# Substitutions in a minibinder against bacterial guanylate kinase

The binder covered a largely helical surface of a bacterial guanylate kinase, together with aromatic residues on nearby strands. It began as a 63-residue design with three helices. All structures and binding outcomes were predicted by computer, and none was measured.

Target sequence: MIIISGPSTIGKNPLIYKICETYDFKYVKPCTTRTIRSEEVNGRDYDFFTQLEFQSKIKSKEIIEWDYCLENYYGYMFRFPGKENQITHGLSRMALRIKSKYPNEITTIFLMPKDSEGIFNTIKKIYSGKALVLRQSLIEEEICHSFLFDEVFTVNNSVFDLLNDKRMIEILSRKKK

Starting binder: MSEEEKKKYREFQIKQLKKAIKMLTKSLENYKASDGEDPEIVAKGTGAEEFIAALKKKLAEVQ

Folding the sequences together gives this model.
Amino acid sequence: MIIISGPSTIGKNPLIYKICETYDFKYVKPCTTRTIRSEEVNGRDYDFFTQLEFQSKIKSKEIIEWDYCLENYYGYMFRFPGKENQITHGLSRMALRIKSKYPNEITTIFLMPKDSEGIFNTIKKIYSGKALVLRQSLIEEEICHSFLFDEVFTVNNSVFDLLNDKRMIEILSRKKK
Amino acid sequence: MSEEEKKKYREFQIKQLKKAIKMLTKSLENYKASDGEDPEIVAKGTGAEEFIAALKKKLAEVQ
């Protein structure tokens, strides 16, 4: 299984959907308690739960792998290590914990922004106060974890440019074996 | 890359690795001092010892 991590808004889901279209990978959706966005569909992008529902699923062991950030839970309703032709995304520290449990079955990929300062400037235009502080802290934490990932790819203009990267092609093509 | 570019990249890696170790050490300290009720503190501290050890190993390799 491949787990993709990277800063919010880097384009993880669009990239995953294009990979699944091109390389016979299957997306396995995470679950979260954050509010669904206008472009998102419940049961497609995530399973969206209330915090009480999510906590109940942790207690019942329906959710084993989970994390908490930006006042929300993130996790999975499926079991790791999954299958070789499966792809998901997740928070970097969650991806690294899963990799540590299944080092031979999990490949971790981090999407690094070309200019992290540009991302910080963008979020300053959108967020203020506590929300800005929390998002800055998350971005810094994600970048700090990237040194422990199996693969790191820099996104210059578009995540779709990575599908022309020789190393990315090698990784995605090896799953046909 | 030139030798000068390689040196600047290595200095950048060292700086970022030290920053990562400092951040995770703080998260671990907060977790150890907590009562385990804050899910964010628990999440940030869980597994942090292993990540710190791995980052310190990488830092030693690039220094």
């Amino acid at each position: 299984m491949i787990i993709i991590s990277g800063p919010s808004t880097i384009g993880k889901n669009p990239l995953i959907y294009k990979i699944c279209e091109t390389y016979d990978f299957k997306y396995v959706k995470p679950c979260t308690t954050r509010t669904i966005r206008s472009e998102e569909v419940n049961g497609r992008d995530y399973d969206f739960f209330t915090q009480l529902e999510f906590q109940s699923k942790i207690k019942s062991k329906e959710i084993i792998e989970w994390d908490y950030c930006l006042e929300n839970y993130y996790g999975y309703m499926f079991r790791f290590p999954g299958k070789e032709n499966q792809i998901t995304h997740g928070l970097s520290r969650m991806a690294l914990r899963i990799k540590s449990k299944y080092p031979n079955e999990i490949t971790t990929i981090f999407l690094m922004p070309k200019d992290s300062e540009g991302i910080f400037n963008t979020i300053k235009k959108i967020y203020s106060g506590k929300a800005l502080v929390l998002r800055q802290s998350l971005i810094e934490e994600e970048i700090c974890h990237s040194f422990l990932f199996d693969e790191v790819f820099t996104v210059n203009n578009s995540v779709f440019d990575l599908l022309n990267d020789k190393r990315m092609i090698e990784i995605l093509s090896r799953k046909k074996k | 890359m030139s030798e000068e570019e390689k040196k600047k990249y290595r200095e950048f890696q060292i700086k970022q690795l030290k920053k990562a170790i400092k951040m995770l050490t703080k998260s671990l300290e907060n977790y150890k001092a907590s009562d385990g009720e804050d899910p964010e503190i628990v999440a940030k501290g869980t597994g942090a010892e292993e990540f710190i050890a791995a980052l310190k190993k990488k830092l030693a390799e690039v220094q």

Binder helix 1 lay along target Glu140, Glu141, Cys144, His145 and Phe147. Helix 2 reached target Tyr68 and Tyr73, and helix 3 met target Leu96, Phe147 and Leu148. Each trial modified the best design so far, termed the parent, and was compared with it. Substitutions were carried forward only where stated.

Trial 1. Predicted affinity for the Q16D+A20D variant fell sharply. In helix 1, Gln16 had rested against target Phe147 and Ala20 against target Cys144, but the variant could not be placed reliably. Two carboxylates were probably costly to bury on this nonpolar patch.

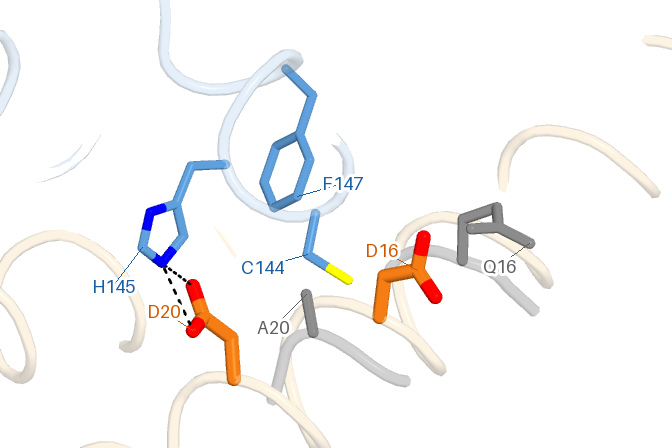
Q16D+A20D near target Cys144, His145 and Phe147, with old side chains gray, new ones orange and target residues blue. In every panel, a dashed line is a polar contact in that particular model; some don't hold up in repeat predictions, and the text doesn't count them.

Trial 2. The modelled affinity conferred by E40D+E50Q roughly equalled that of the parent. In helix 2, Glu40 had packed against target Tyr68, whereas the shorter Asp40 hydrogen-bonded to the backbone of target Leu70. Position 50 in helix 3 gave up only a marginal contact with target Ser100. The exchanges apparently balanced.

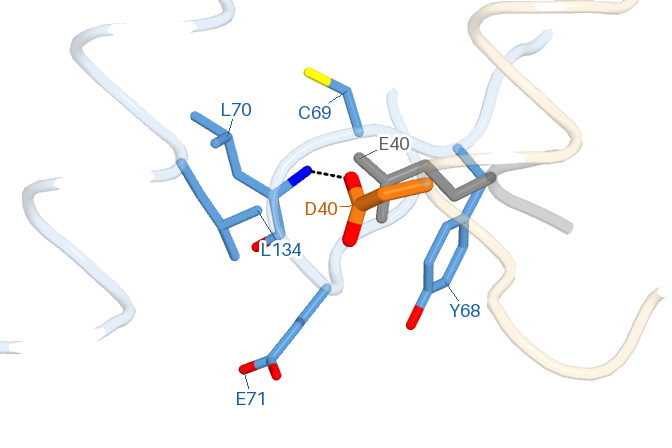
E40D with target Tyr68, Cys69, Leu70, Glu71 and Leu134.

Trial 3. The predicted binding outcome for L17S+A20V was a loss. Leu17 had packed against target Phe147, which the small, polar Ser17 only grazed. Val20 kept target Cys144 and added Glu141, but binder Leu24 and Phe51 lost target His145 and Leu148, respectively. Reduced hydrophobic cover or crowding at position 20 could have been responsible.

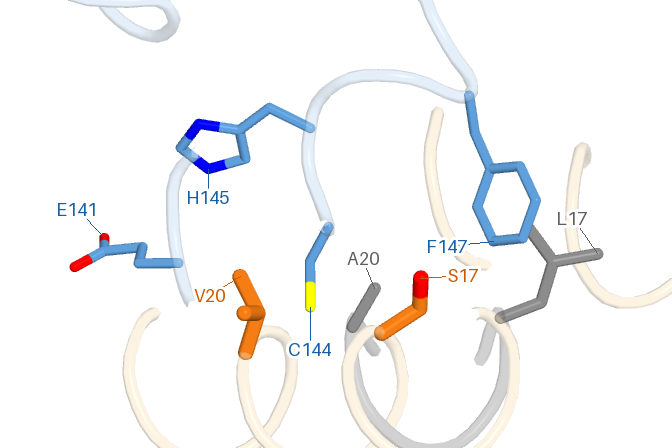
L17S+A20V with target Glu141, Cys144, His145 and Phe147.

Trial 4. P39T+A54S yielded a binder predicted to grip the target far less firmly. Pro39 in helix 2 had lain against target Tyr68 and Tyr73, and Ala54 in helix 3 against target Leu148. No dependable binding mode emerged, possibly because both substitutions put hydroxyl groups into nonpolar contacts.

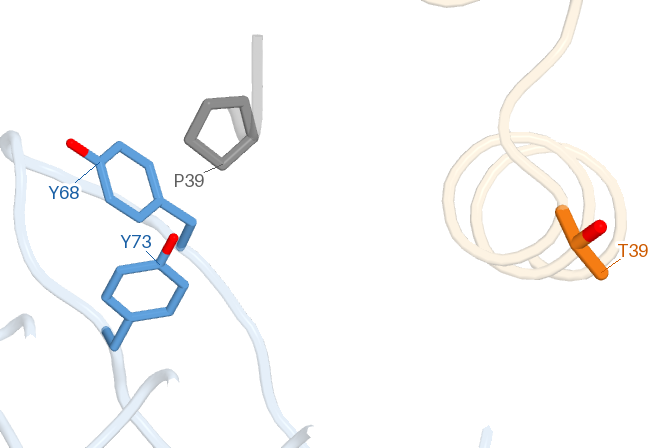
P39T laid onto the parent's pose, with target Tyr68 and Tyr73.

Trial 5. The modelled interface after K15E+S27A was about as stable as before. Neither helix 1 position made persistent contact with the target before or after, which probably explained why even a charge reversal was tolerated.

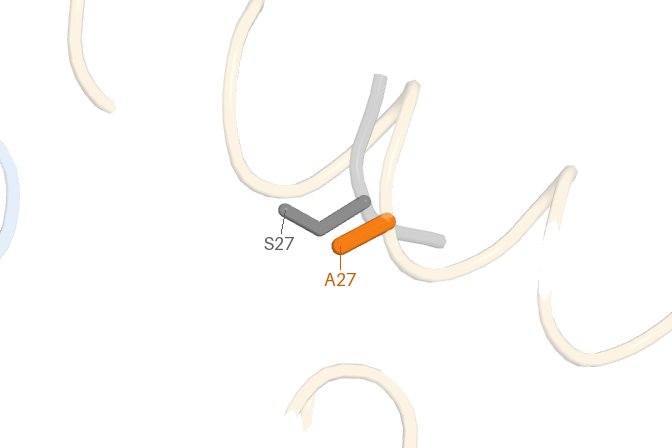
S27A, with no target residue near enough to be drawn.

Trial 6. As a result of Q13K+F51L, predicted affinity was gained. Gln13 had made no lasting contact, whereas Lys13 packed against target Phe147, presumably through its methylene chain. Leu51 kept Phe51's contact with target Leu96 but not Leu148. Binder Phe12, Gln16 and Val42 picked up target Phe147, Cys144 and Trp66, respectively, while binder Leu24 and Lys58 lost contacts. Both substitutions entered the new parent, their separate contributions unresolved.

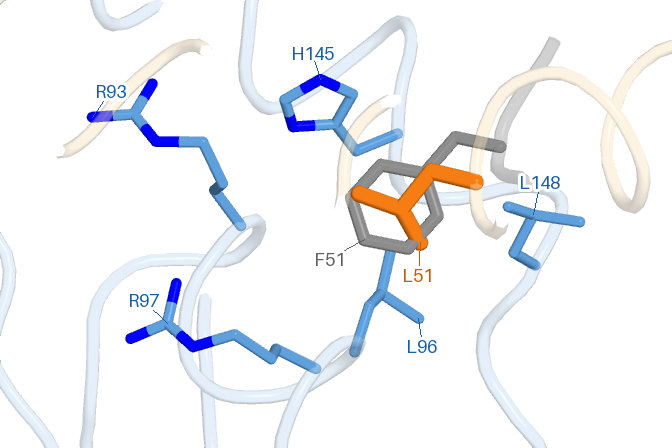
F51L with target Arg93, Leu96, Arg97, His145 and Leu148.

Trial 7. Predicted affinity for the Y9Q+T46Y variant went down. Tyr46, in a binder loop, packed against target Arg97, which Thr46 had only brushed. Gln9 lost Tyr9's faint contact with target Phe147, and binder Phe12 and Gln16 came away from target Phe147 and Cys144. Looser helix 1 packing may have outweighed the loop contact.

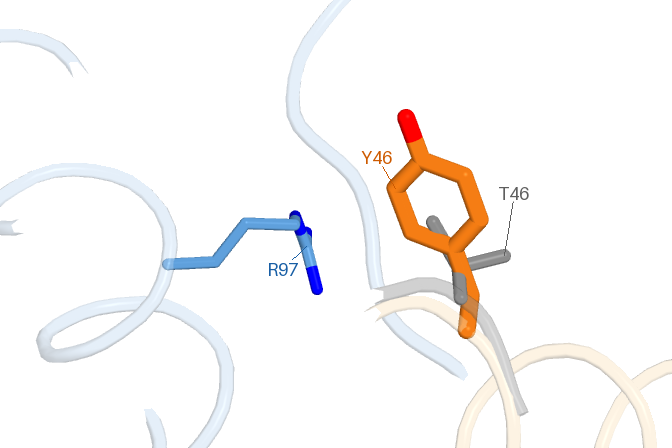
T46Y with target Arg97.

Trial 8. The computed affinity conferred by Q16N+K56I approximately matched the parent's. Asn16 preserved Gln16's packing on target Cys144 and Phe147, suggesting that a shorter neutral amide sufficed. Position 56 in helix 3 stayed clear of the target with either side chain.

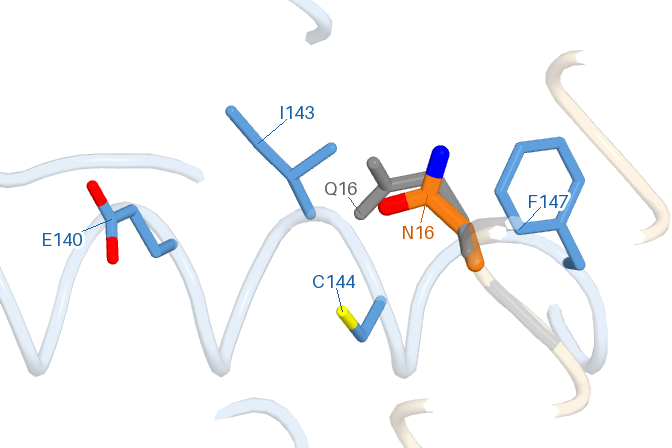
Q16N with target Glu140, Ile143, Cys144 and Phe147.

Trial 9. For M23Y+A43R, the predicted outcome was a loss. Met23 had touched target Glu141; Tyr23 added Glu140, Cys144 and a hydrogen bond to the Ser137 backbone. Ala43 in helix 2 had sat against target Asp67 and Tyr68, whereas Arg43 formed a salt bridge with target Glu141 but approached the like-charged Arg93. The binder shifted, and its Phe12 and Lys13 left target Phe147. The added polar bonds apparently did not compensate.

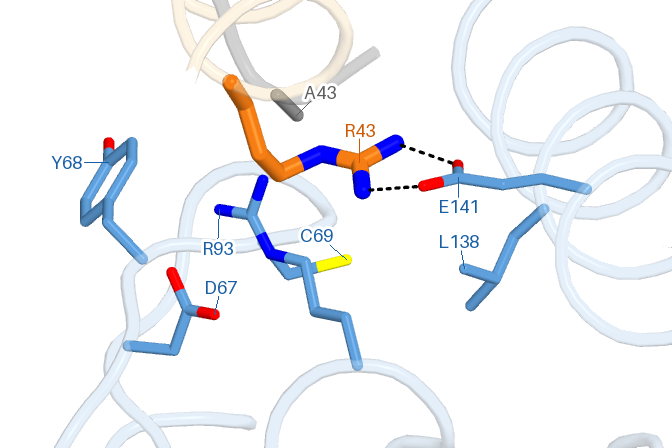
A43R with target Asp67, Tyr68, Cys69, Arg93, Leu138 and Glu141, the parent being laid onto the new pose.

Trial 10. K19L+P39Y produced a binder expected to hold the target much more weakly. Leu19 in helix 1 retained target Cys144 but could not reproduce Lys19's salt bridge with target Glu140. Tyr39 kept Pro39's contacts with target Tyr68 and Tyr73, but both it and binder Val42 lost target Trp66. The missing charge pair and a poorer fit among the rings were both plausible causes.

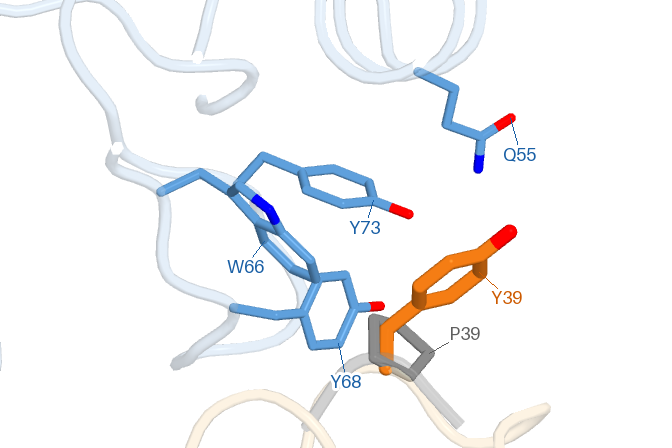
P39Y with target Gln55, Trp66, Tyr68 and Tyr73.

Trial 11. After K13E+Q16H, the predicted interface was roughly as stable as the parent's. Glu13 packed against target Phe147 as Lys13 had, and His16 maintained Gln16's contacts with target Cys144 and Phe147. Chain packing therefore seemed to matter more than charge at position 13.

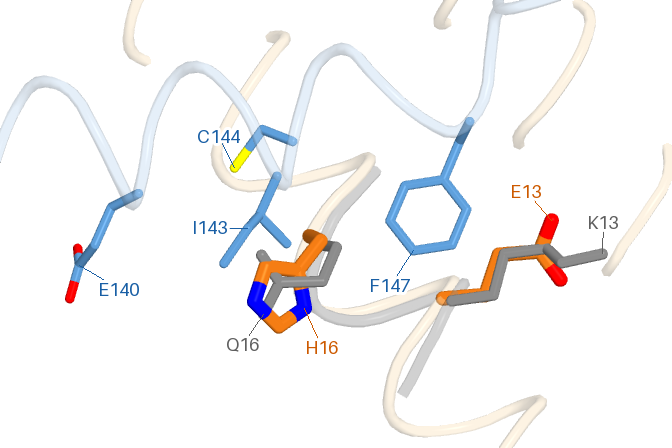
K13E+Q16H with target Glu140, Ile143, Cys144 and Phe147.

Trial 12. With K13Y+E40K, predicted affinity was lost. Tyr13 still met target Phe147 and Lys40 still met target Tyr68. Binder Leu51 and Lys58 gained target Leu148, but binder Phe12 and Gln16 again left target Phe147 and Cys144. The bulkier ring may have displaced its neighbours, although the charge reversal could also have contributed.

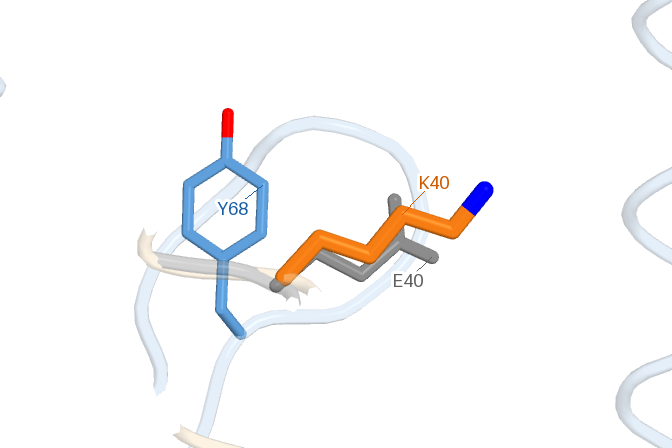
E40K with target Tyr68.

Trial 13. Computed affinity for the A20I+A43P variant dropped steeply. Ile20 extended Ala20's contact with target Cys144 to His145, while adjacent binder Lys19 lost Cys144 and its salt bridge to target Glu140. Pro43 traded target Tyr68 for Trp66, and its backbone hydrogen-bonded to target Arg97. Crowding at position 20 or distortion of helix 2 by proline may have been the cause.

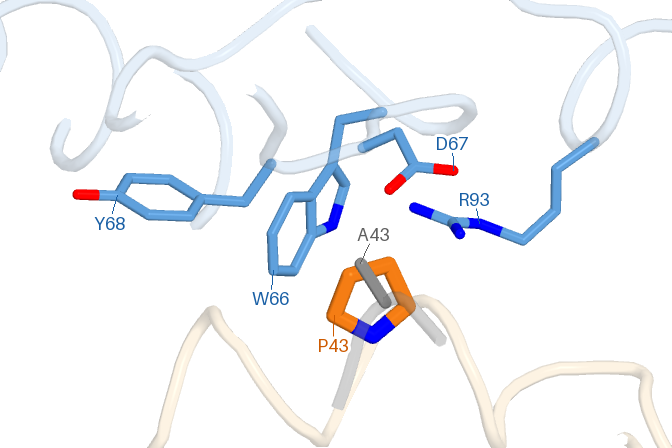
A43P with target Trp66, Asp67, Tyr68 and Arg93.

Trial 14. The predicted affinity conferred by E40R+L51D trailed far behind the parent's. Glu40 had contacted target Tyr68 and Leu51 target Leu96, but the variant found no credible placement. A carboxylate probably suited the leucine surface poorly, though the effect of Arg40 was not separated.

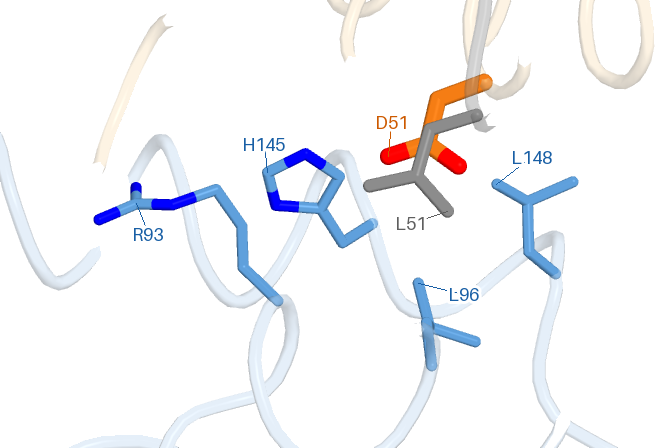
L51D with target Arg93, Leu96, His145 and Leu148.

Trial 15. The modelled outcome for F12L+K44P was a large loss. Leu12 failed to keep Phe12's contact with target Phe147, and Pro44 only skimmed target Arg93, against which Lys44 had packed. The binder moved, breaking the bridge from its Lys19 to target Glu140. Removing an aromatic contact and placing proline in helix 2 could each have contributed.

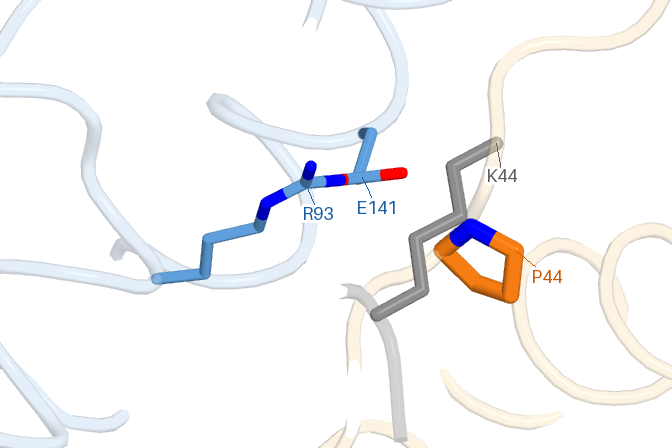
K44P with target Arg93 and Glu141.

Trial 16. A43I+E50K gave a binder predicted to attach far less firmly. Ile43 kept Ala43's contact with target Asp67 but exchanged Tyr68 for Trp66, and position 50 remained unengaged. Binder Phe12, Gln16 and Pro39 lost target Phe147, Cys144 and Tyr73, respectively. As with arginine and proline, position 43 may have lacked room for more than alanine.

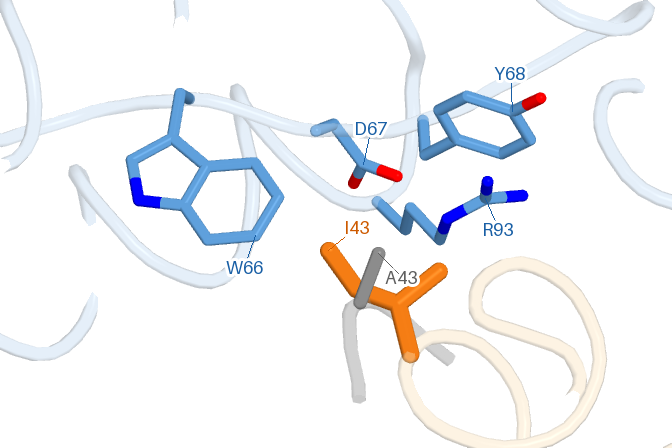
A43I with target Trp66, Asp67, Tyr68 and Arg93.

Trial 17. The modelled interface after L51F+L55A was much more stable. The restored Phe51 packed against target Arg97 as well as Leu96. Ala55 in helix 3 scarcely reached target Leu148, which Leu55 had packed against, and binder Ala54 lost that contact too. Binder Tyr9, Phe12 and Gln16 gained target Phe147, Met112 and Ile143, respectively. Trimming position 55 may have let helix 1 settle closer, but neither substitution was tested alone. Both were kept.

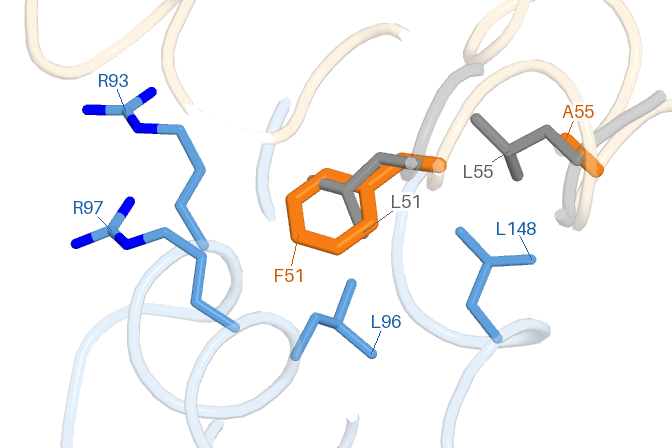
L51F+L55A with target Arg93, Leu96, Arg97 and Leu148.

The trial 17 variant was the best overall. It differed from the start only by Q13K+L55A and had a confidently modelled interface and far stronger predicted binding.

Final binder: MSEEEKKKYREFKIKQLKKAIKMLTKSLENYKASDGEDPEIVAKGTGAEEFIAAAKKKLAEVQ

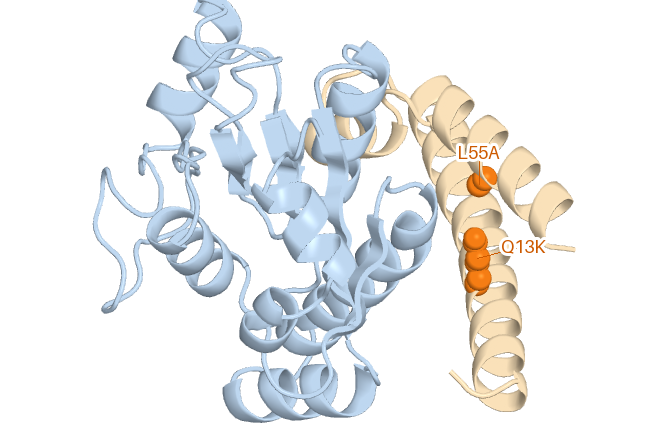
The final complex, with the target pale blue, the binder pale orange and side chains that differ from the start as orange spheres.

The predictions favored enclosing target Phe147 with aromatic and aliphatic groups from binder Tyr9, Phe12, Lys13, Gln16, Leu17 and Lys58, although paired substitutions left individual preferences inferential. Position 13 accepted a long chain of either charge, and position 16 accepted Gln, Asn or His. The best design also kept small Ala20 against target Cys144 and positive Lys19 paired with target Glu140. In helix 2, the predictions favored compact Pro39 and Ala43 beside target Trp66, Asp67, Tyr68 and Tyr73, with an acidic residue at 40. In helix 3, they favored hydrophobic Phe51 on target Leu96 and Arg97, combined with small Ala55; close packing on target Leu148 appeared dispensable. They disfavored designs with aspartate on the nonpolar patches, larger side chains at binder positions 20 and 43, or new prolines in helix 2.